# Mutating a nanobody against an Ltp family lipoprotein

A loop tyrosine, surrounded by binder side chains, marks this site on an Ltp family lipoprotein from Nocardioides. The binder is a 125-residue nanobody, and both chains are numbered sequentially, without an antibody numbering scheme.

Target (possibly one domain of the protein): MTASQENAIKSAESYLDMSGFSRQGLIDQLSSQYGDDYPRADAIFAVNHLDVDWNAEAVESAESYLDMSGFSRQGLIDQLSSQYGDQYTVAQATYAANKVGL

Starting nanobody: DVQLVESGGGLVQPGGSLRLSCAASGRTFSIDAMGWFRQAPGKEREFVVAIRFNGITNDAVSLEGRFTISRDNAKNTVYLQINSLRPEDTAVYYCASAELYSFTLVDLLEFWDYWGQGTLVTVSS

A model of the two together, with the target as the first chain:
């Protein structure tokens, strides 16, 4: 592994420890000029290397939202799956809504 | 129905520090993304930093980490700590909030739903 790839993995682990992330959201946080500014290929490598359970991440995100505010089932799904939100797939957002009892 | 009021602006010397506050009122502070923008004389409004409800931050790399955002949900307040001030940091600083948050669209002004009136920071040259 390159040093950039190793560092991207460490950064991804830190983010996953702090909150739930979708796959695309984590790649974006790592590779955005407003995030860590890793080359996108290295961000993708890091996320693939970690073999994340994205359904579990979606549940974690759903729990975080419900700790802070009330949501309807569709409102939570929309927040989790919007490209302007957390960018989970609709299937992942639906799974999370079911798991948290909505 | 979110209102944002910035405070803490003023005249500072180069190399100094300043802390801006943004008091939020209304219904949605707890889950909104909060951000700071600035507009220097004769320039377009530009992104400085943002913070999600869960503490994840995004910042403009060109500012070299001199700008730190934090939030205190108990006080419905977001802060901007500005260190090592330079004359080019002279600008009106705006607080903004967004109900949805995108890591790739933070610099688009249309993404932000609510804005404060701004507070002027002047760094003497």
């Amino acid at each position: 592994m390159t040093a950039s790839q190793e560092n991207a993995i460490k950064s991804a682990e830190s983010y996953l420890d702090m909150s739930g992330f979708s796959r695309q959201g984590l790649i974006d946080q790592l590779s955005s000029q407003y995030g860590d500014d890793y080359p996108r290929a290295d961000a993708i490598f890091a996320v693939n290397h970690l073999d994340v359970d994205w359904n579990a991440e979606a549940v974690e995100s759903a729990e975080s939202y419900l700790d802070m505010s009330g949501f309807s089932r569709q409102g939570l799904i929309d927040q989790l799956s919007s490209q302007y939100g957390d960018q989970y797939t609709v299937a992942q957002a639906t799974y999370a809504a079911n798991k948290v009892g909505l | 129905d979110v209102q944002l009021v910035e405070s803490g602006g003023g005249l500072v010397q180069p190399g100094g520090s300043l802390r801006l506050s943004c008091a939020a009122s209304g219904r949605t502070f707890s889950i909104d993304a909060m951000g700071w923008f600035r507009q220097a004389p004769g320039k377009e409004r530009e992104f400085v930093v943002a913070i999600r409800f869960n503490g994840i931050t995004n910042d403009a790399v060109s500012l070299e980490g001199r700008f730190t955002i934090s939030r205190d949900n108990a006080k419905n307040t977001v802060y901007l700590q500005i260190n090592s001030l330079r004359p080019e940091d002279t600008a009106v600083y705006y607080c903004a909030s967004a109900e949805l948050y995108s890591f790739t669209l933070v610099d688009l002004l249309e993404f932000w739903d609510y804005w404060g009136q701004g507070t002027l920071v002047t760094v003497s040259s």

All structures and binding outcomes here are computed estimates, and none has been measured.

The tyrosine is target Y34, met by nanobody F47, N58, D59, V106 and D107. CDR2 also covers helical target residues around M18 and M68, while CDR3 reaches target D28 and Y84. Each round mutates the best design so far, called the reference, and is compared with it. Residues belong to the nanobody unless marked as the target's.

## Round 1: N54Q/I56M

In CDR2, N54 hydrogen-bonds to target S19, and I56 nestles against target Y15, M18 and F21. Predicted affinity falls with the pair. No reliable pose emerges; the longer side chains may fit poorly, but neither can be blamed alone.

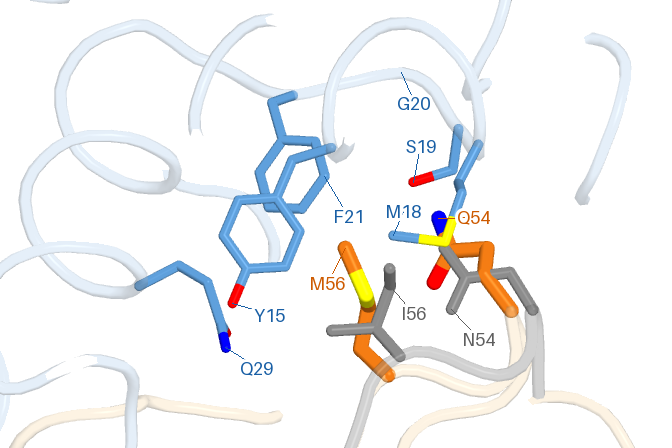
N54Q/I56M near target Y15, M18, S19 and F21, with old side chains gray, new ones orange and target residues blue. Each close-up shows one of several predicted models, with close polar atoms joined by dashes; the text counts only contacts that most of the models share.

## Round 2: N58D

N58 in CDR2 rests on target Y34 and hydrogen-bonds to its backbone and to target Q29. Aspartate is predicted to be deleterious, and the binder's placement becomes uncertain. Since the shape is nearly unchanged, the likely problem is a partly buried negative charge.

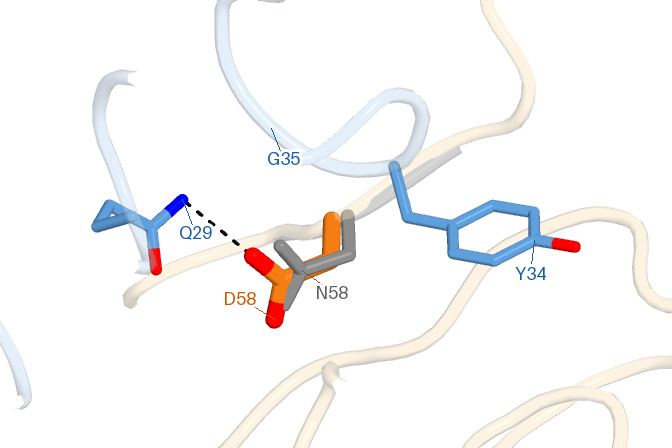
N58D beside target Q29, Y34 and G35.

## Round 3: Y101V

Y101 in CDR3 only grazes target Y84 and G85. The valine variant comes out behind in the prediction, without a dependable pose. Such light contacts do not explain the loss; the ring may help shape CDR3.

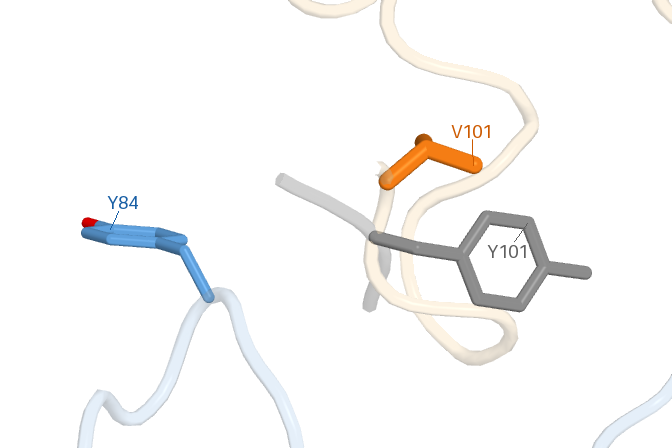
Y101V near target Y84.

## Round 4: F103P/T104S

In CDR3, F103 lies against target D28 and Q29, and T104 brushes target D28. Predicted affinity rises sharply, and this variant becomes the reference.

P103 keeps the old contacts and adds a backbone hydrogen bond to target S32, while S104 remains peripheral. Elsewhere, D32 bonds to target Y65, the E99 backbone bonds to target Q79, and L100 reaches target S82, although S102 eases off target Y84. Proline may stiffen the loop in a suitable shape, but its effect cannot be separated from serine's.

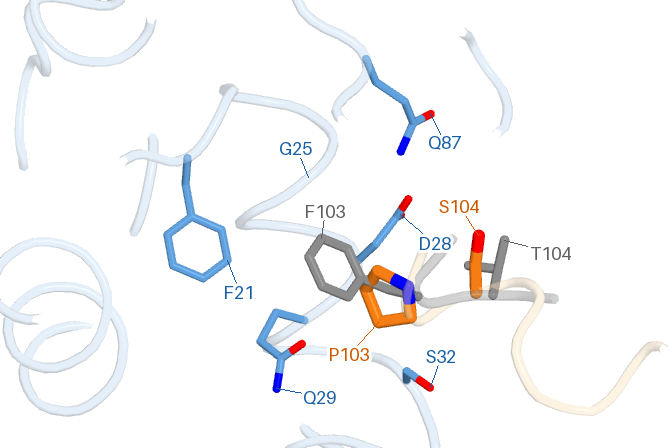
F103P/T104S near target D28, Q29 and S32.

## Round 5: F53P/I56Y

F53 in CDR2 sits against target S64, Y65 and M68, while I56 occupies the patch around target F21. The predicted effect is strongly negative, and no trustworthy complex forms in the model. Proline removes an aromatic surface and restricts the backbone, and tyrosine adds bulk; either could disrupt the fit.

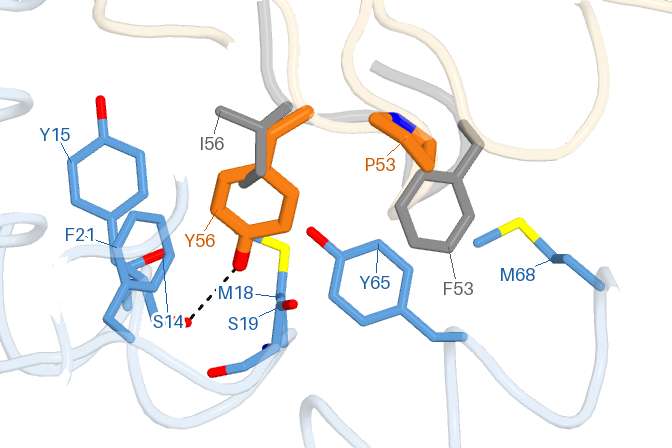
F53P/I56Y near target Y15, M18, F21, Y65 and M68.

## Round 6: I56F

Here only I56, the partner of target Y15, M18 and F21, changes. Predicted affinity falls steeply, leaving the pose unresolved. Phenylalanine is also hydrophobic, so this patch probably needs isoleucine's compact, branched shape, a reading consistent with the methionine and tyrosine variants.

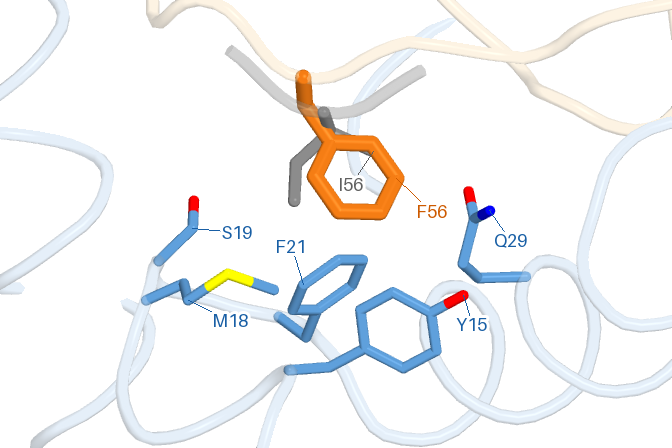
I56F among target Y15, M18 and F21.

## Round 7: D59Y/Y101R

D59 in CDR2 shares a backbone-to-backbone hydrogen bond with target Y34, and Y101 skims target Y84, G85 and D86. The combination is predicted to be strongly deleterious. With no credible pose, the cause stays open, though losing the ring at 101 again accompanies a decline.

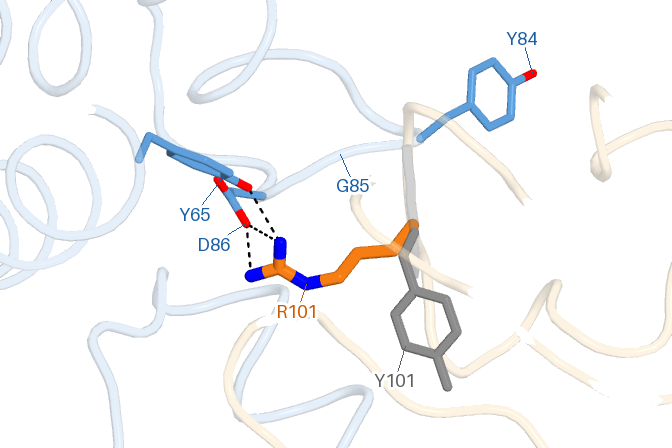
Y101R near target Y84, G85 and D86.

## Round 8: D107V

D107 in CDR3 both touches and hydrogen-bonds to target Y34. Valine comes out far behind in the prediction, and the binder cannot be placed reliably. A nonpolar side chain cannot form that bond, which suggests the tyrosine needs a polar partner here.

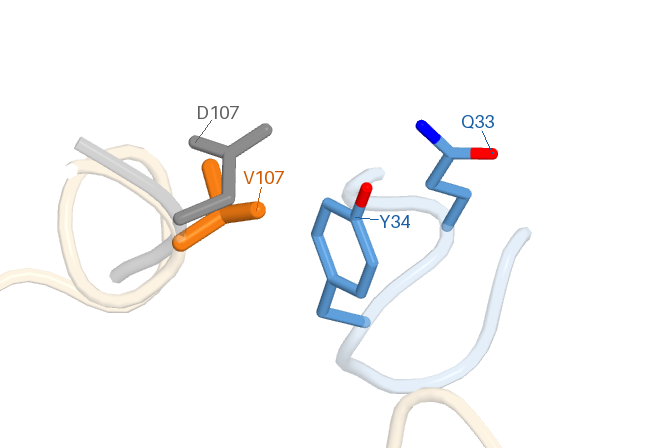
D107V beside target Q33 and Y34.

## Round 9: S102N/V106M

In CDR3, S102 lightly contacts target D28, Y84, G85 and Q87, while V106 leans on target Y34. The pair is predicted to be neutral, so the reference stands.

N102 settles against target Y84 and Y101 bonds to target Q29, but M106 has no stable partner. T57 and N58 lose their bonds to target Q29, and N54 loosens from target S19. Gains and losses appear to cancel.

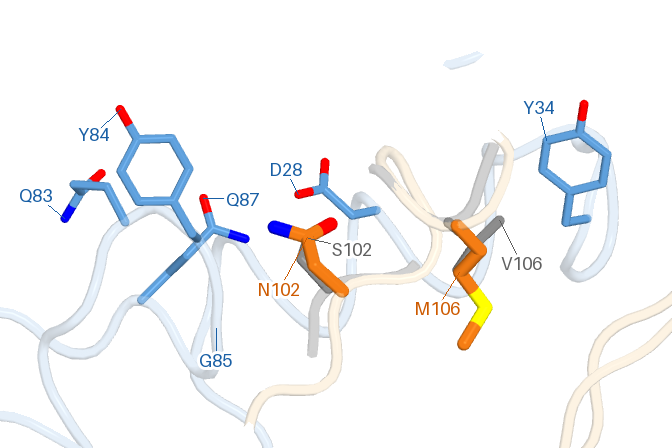
S102N/V106M near target D28, Y34 and Y84.

## Round 10: Y101F/S104N

Both CDR3 residues are peripheral, Y101 beside target Y84, G85 and D86, and S104 beside target D28. The predicted effect is positive, and both mutations enter the reference.

F101 keeps the ring and its faint contacts, whereas N104 now meets target D28 and hydrogen-bonds to it. The amide's longer reach is a plausible explanation, although neither mutation is tested alone.

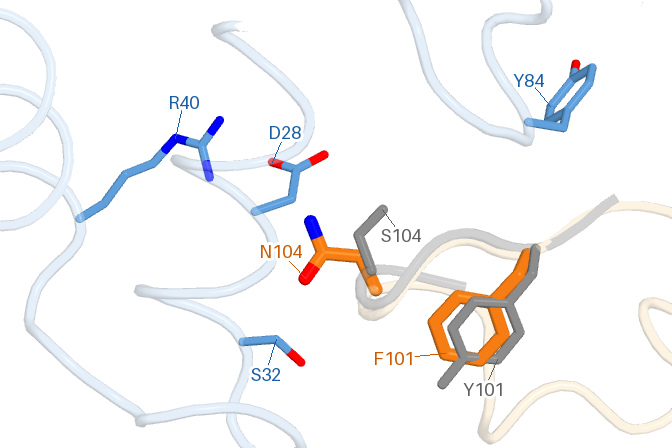
Y101F/S104N near target D28, S32 and Y84.

## Round 11: N58Y

N58 still bridges target Q29 and Y34 through hydrogen bonds. With tyrosine, predicted affinity falls markedly. Y58 contacts both residues and bonds to target Q29, but the bond to the target Y34 backbone disappears, as does the T57 backbone bond to target Q29. The large ring probably crowds its neighbors.

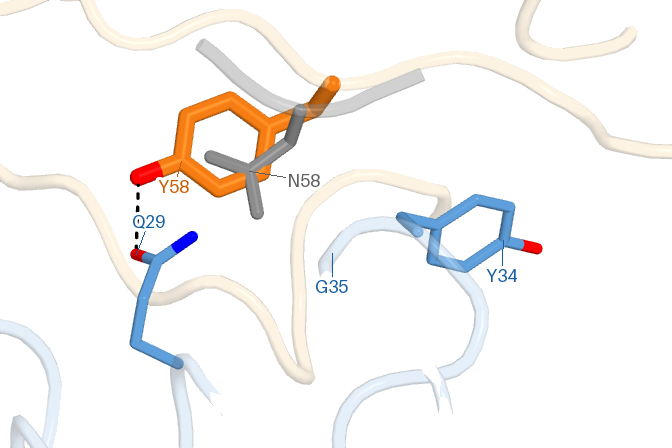
N58Y beside target Q29, Y34 and G35.

## Round 12: L105G/V106I

In CDR3, L105 rests against target Y84 and V106 against target Y34. This variant lands far behind in the prediction.

I106 preserves its contact, but G105 makes no lasting one. L100 leaves target S82 and Y84, and D32 loses its bond to target Y65, despite new contacts from F29 to target S69 and S102 to target Y84. Glycine may strip hydrophobic cover and loosen the loop, though isoleucine could contribute.

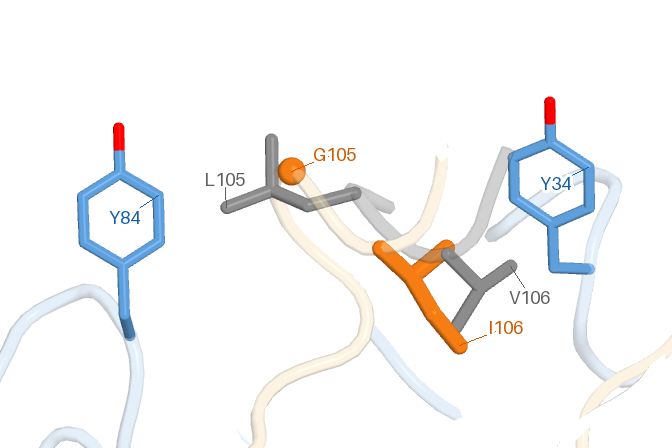
L105G/V106I near target Y34 and Y84.

## Round 13: P103T/D107L

P103 contacts target D28, Q29 and S32, and D107 bonds to target Y34. Replacing both has a large negative predicted effect and yields no convincing pose. Losing the aspartate could suffice, as in round 8, so threonine's share is unknown.

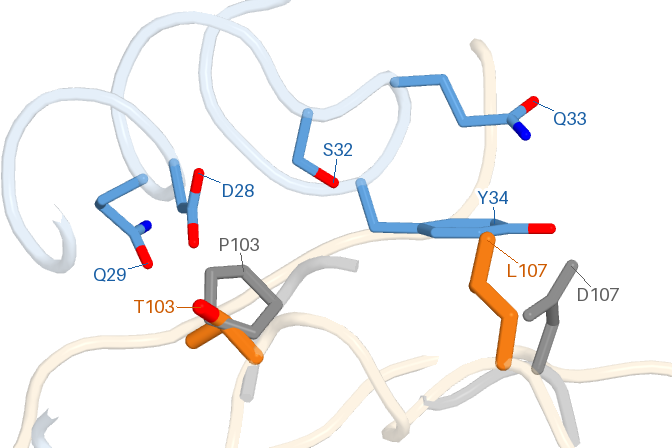
P103T/D107L, laid onto the earlier design's pose, near target D28, Q29, S32 and Y34.

## Round 14: I31M/D59L

I31 in CDR1 just reaches target M68, and D59 pairs with the target Y34 backbone. Together the mutations are predicted to be deleterious.

L59 retains the backbone bond, and M31 spreads over target M68, S69 and F71. However, D32 and R52 lose their bonds to target Y65, and R52 gives up its salt bridge with target D86, bonding to target Q29 instead. These polar losses may outweigh the added packing.

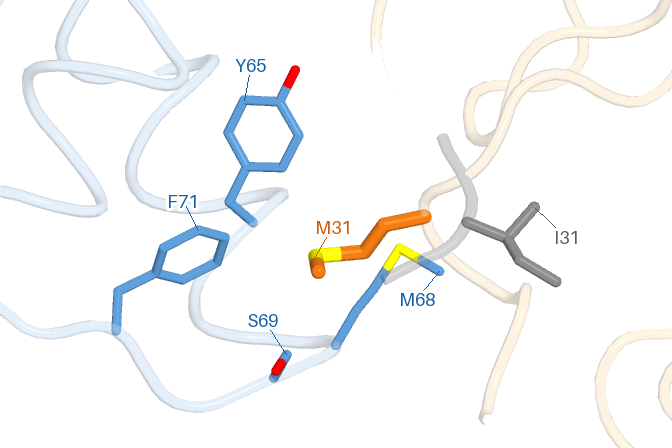
I31M near target Y65, M68, S69 and F71.

## Round 15: F29Y/D32V

In CDR1, F29 brushes target M68 and S69, while D32 bonds to target Y65 but lies near the like-charged target D86. Predicted affinity is essentially unchanged, and neither mutation is kept.

Y29 rests on target S69, and V32 makes only glancing contacts. R52 again trades target Y65 and D86 for target Q29. Relief of charge repulsion may offset the lost bonds.

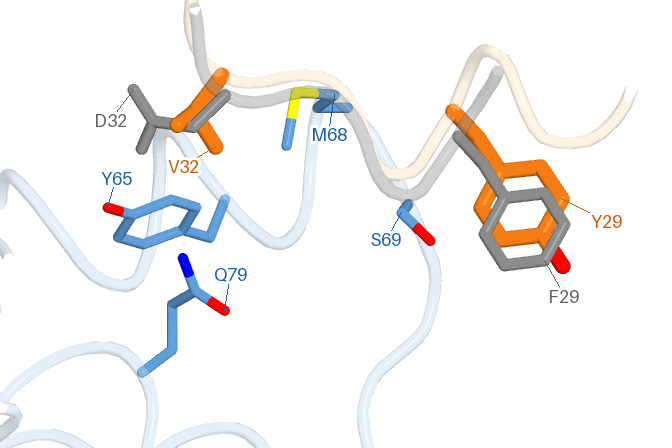
F29Y/D32V near target Y65, M68, S69 and Q79.

## Round 16: N58V

N58, lying against target Y34 and bonded to its backbone and to target Q29, now becomes valine. The mutation is predicted to be beneficial and joins the reference.

V58 keeps the contact with target Y34 but neither hydrogen bond, and N104 loses its bond to target D28. Buried hydrogen bonds may barely repay the cost of shedding water. Taken with aspartate and tyrosine, the result suggests a preference for a small, uncharged side chain.

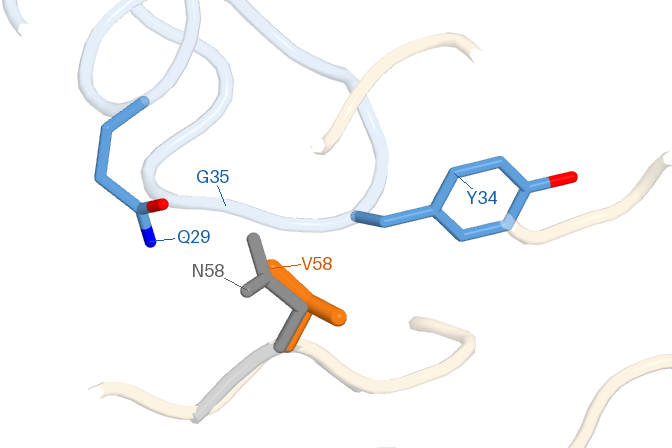
N58V beside target Q29, Y34 and G35.

## Round 17: G55V

G55 in CDR2 makes only slight contact with target M18. Predicted affinity falls substantially with valine. The pose shifts, and V55 finds no consistent partner. Glycine probably permits a backbone turn or close approach that valine obstructs.

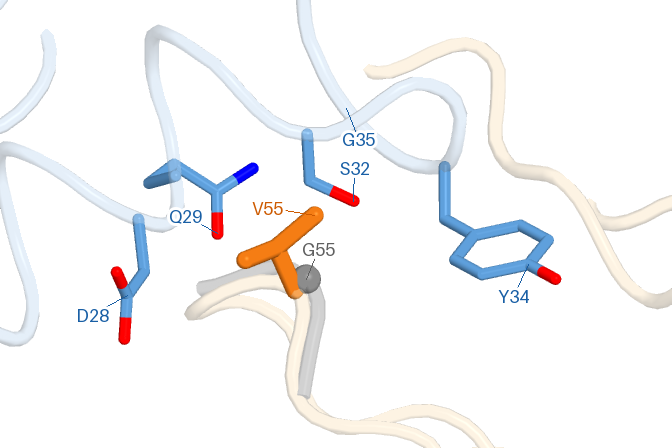
G55V, with the old binder laid onto the new pose, and target D28, Q29, S32, Y34 and G35.

## What the predictions favor

The best design is the round 16 reference, which carries N58V/Y101F/F103P/T104N. It comes out far ahead of the start in the prediction, with a confidently modelled interface.

Final nanobody: DVQLVESGGGLVQPGGSLRLSCAASGRTFSIDAMGWFRQAPGKEREFVVAIRFNGITVDAVSLEGRFTISRDNAKNTVYLQINSLRPEDTAVYYCASAELFSPNLVDLLEFWDYWGQGTLVTVSS

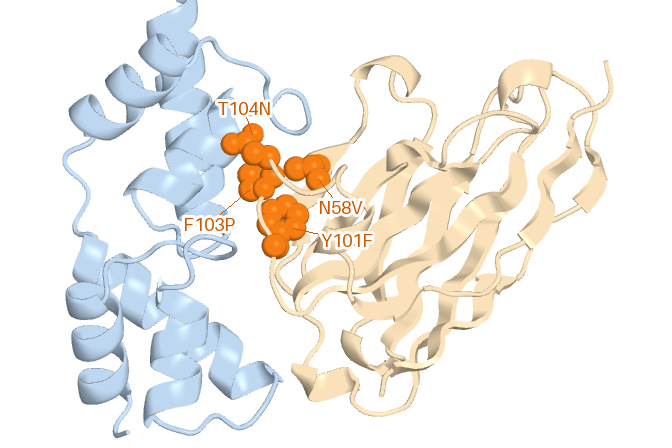
The final complex, with the target pale blue, the binder pale orange and side chains that differ from the start as orange spheres.

Around target Y34, the predictions favor hydrophobic contacts from F47, V58 and V106, a backbone bond from D59 and a polar partner in D107. On the helical patches, they favor compact I56 against target Y15, M18 and F21, and F53 against target Y65 and M68. R52 supplies a salt bridge to target D86.

In CDR3, L100 and L105 cover target Y84, while P103 and N104 hydrogen-bond to target S32 in the final model. Support for F53, L105, P103 and N104 comes only from paired mutations.

The predictions disfavor negative charge or a large ring at 58, aromatics at 56 and nonpolar replacements at 107. They also argue for keeping glycine at 55 and a ring at 101, even though both have little direct contact with the target.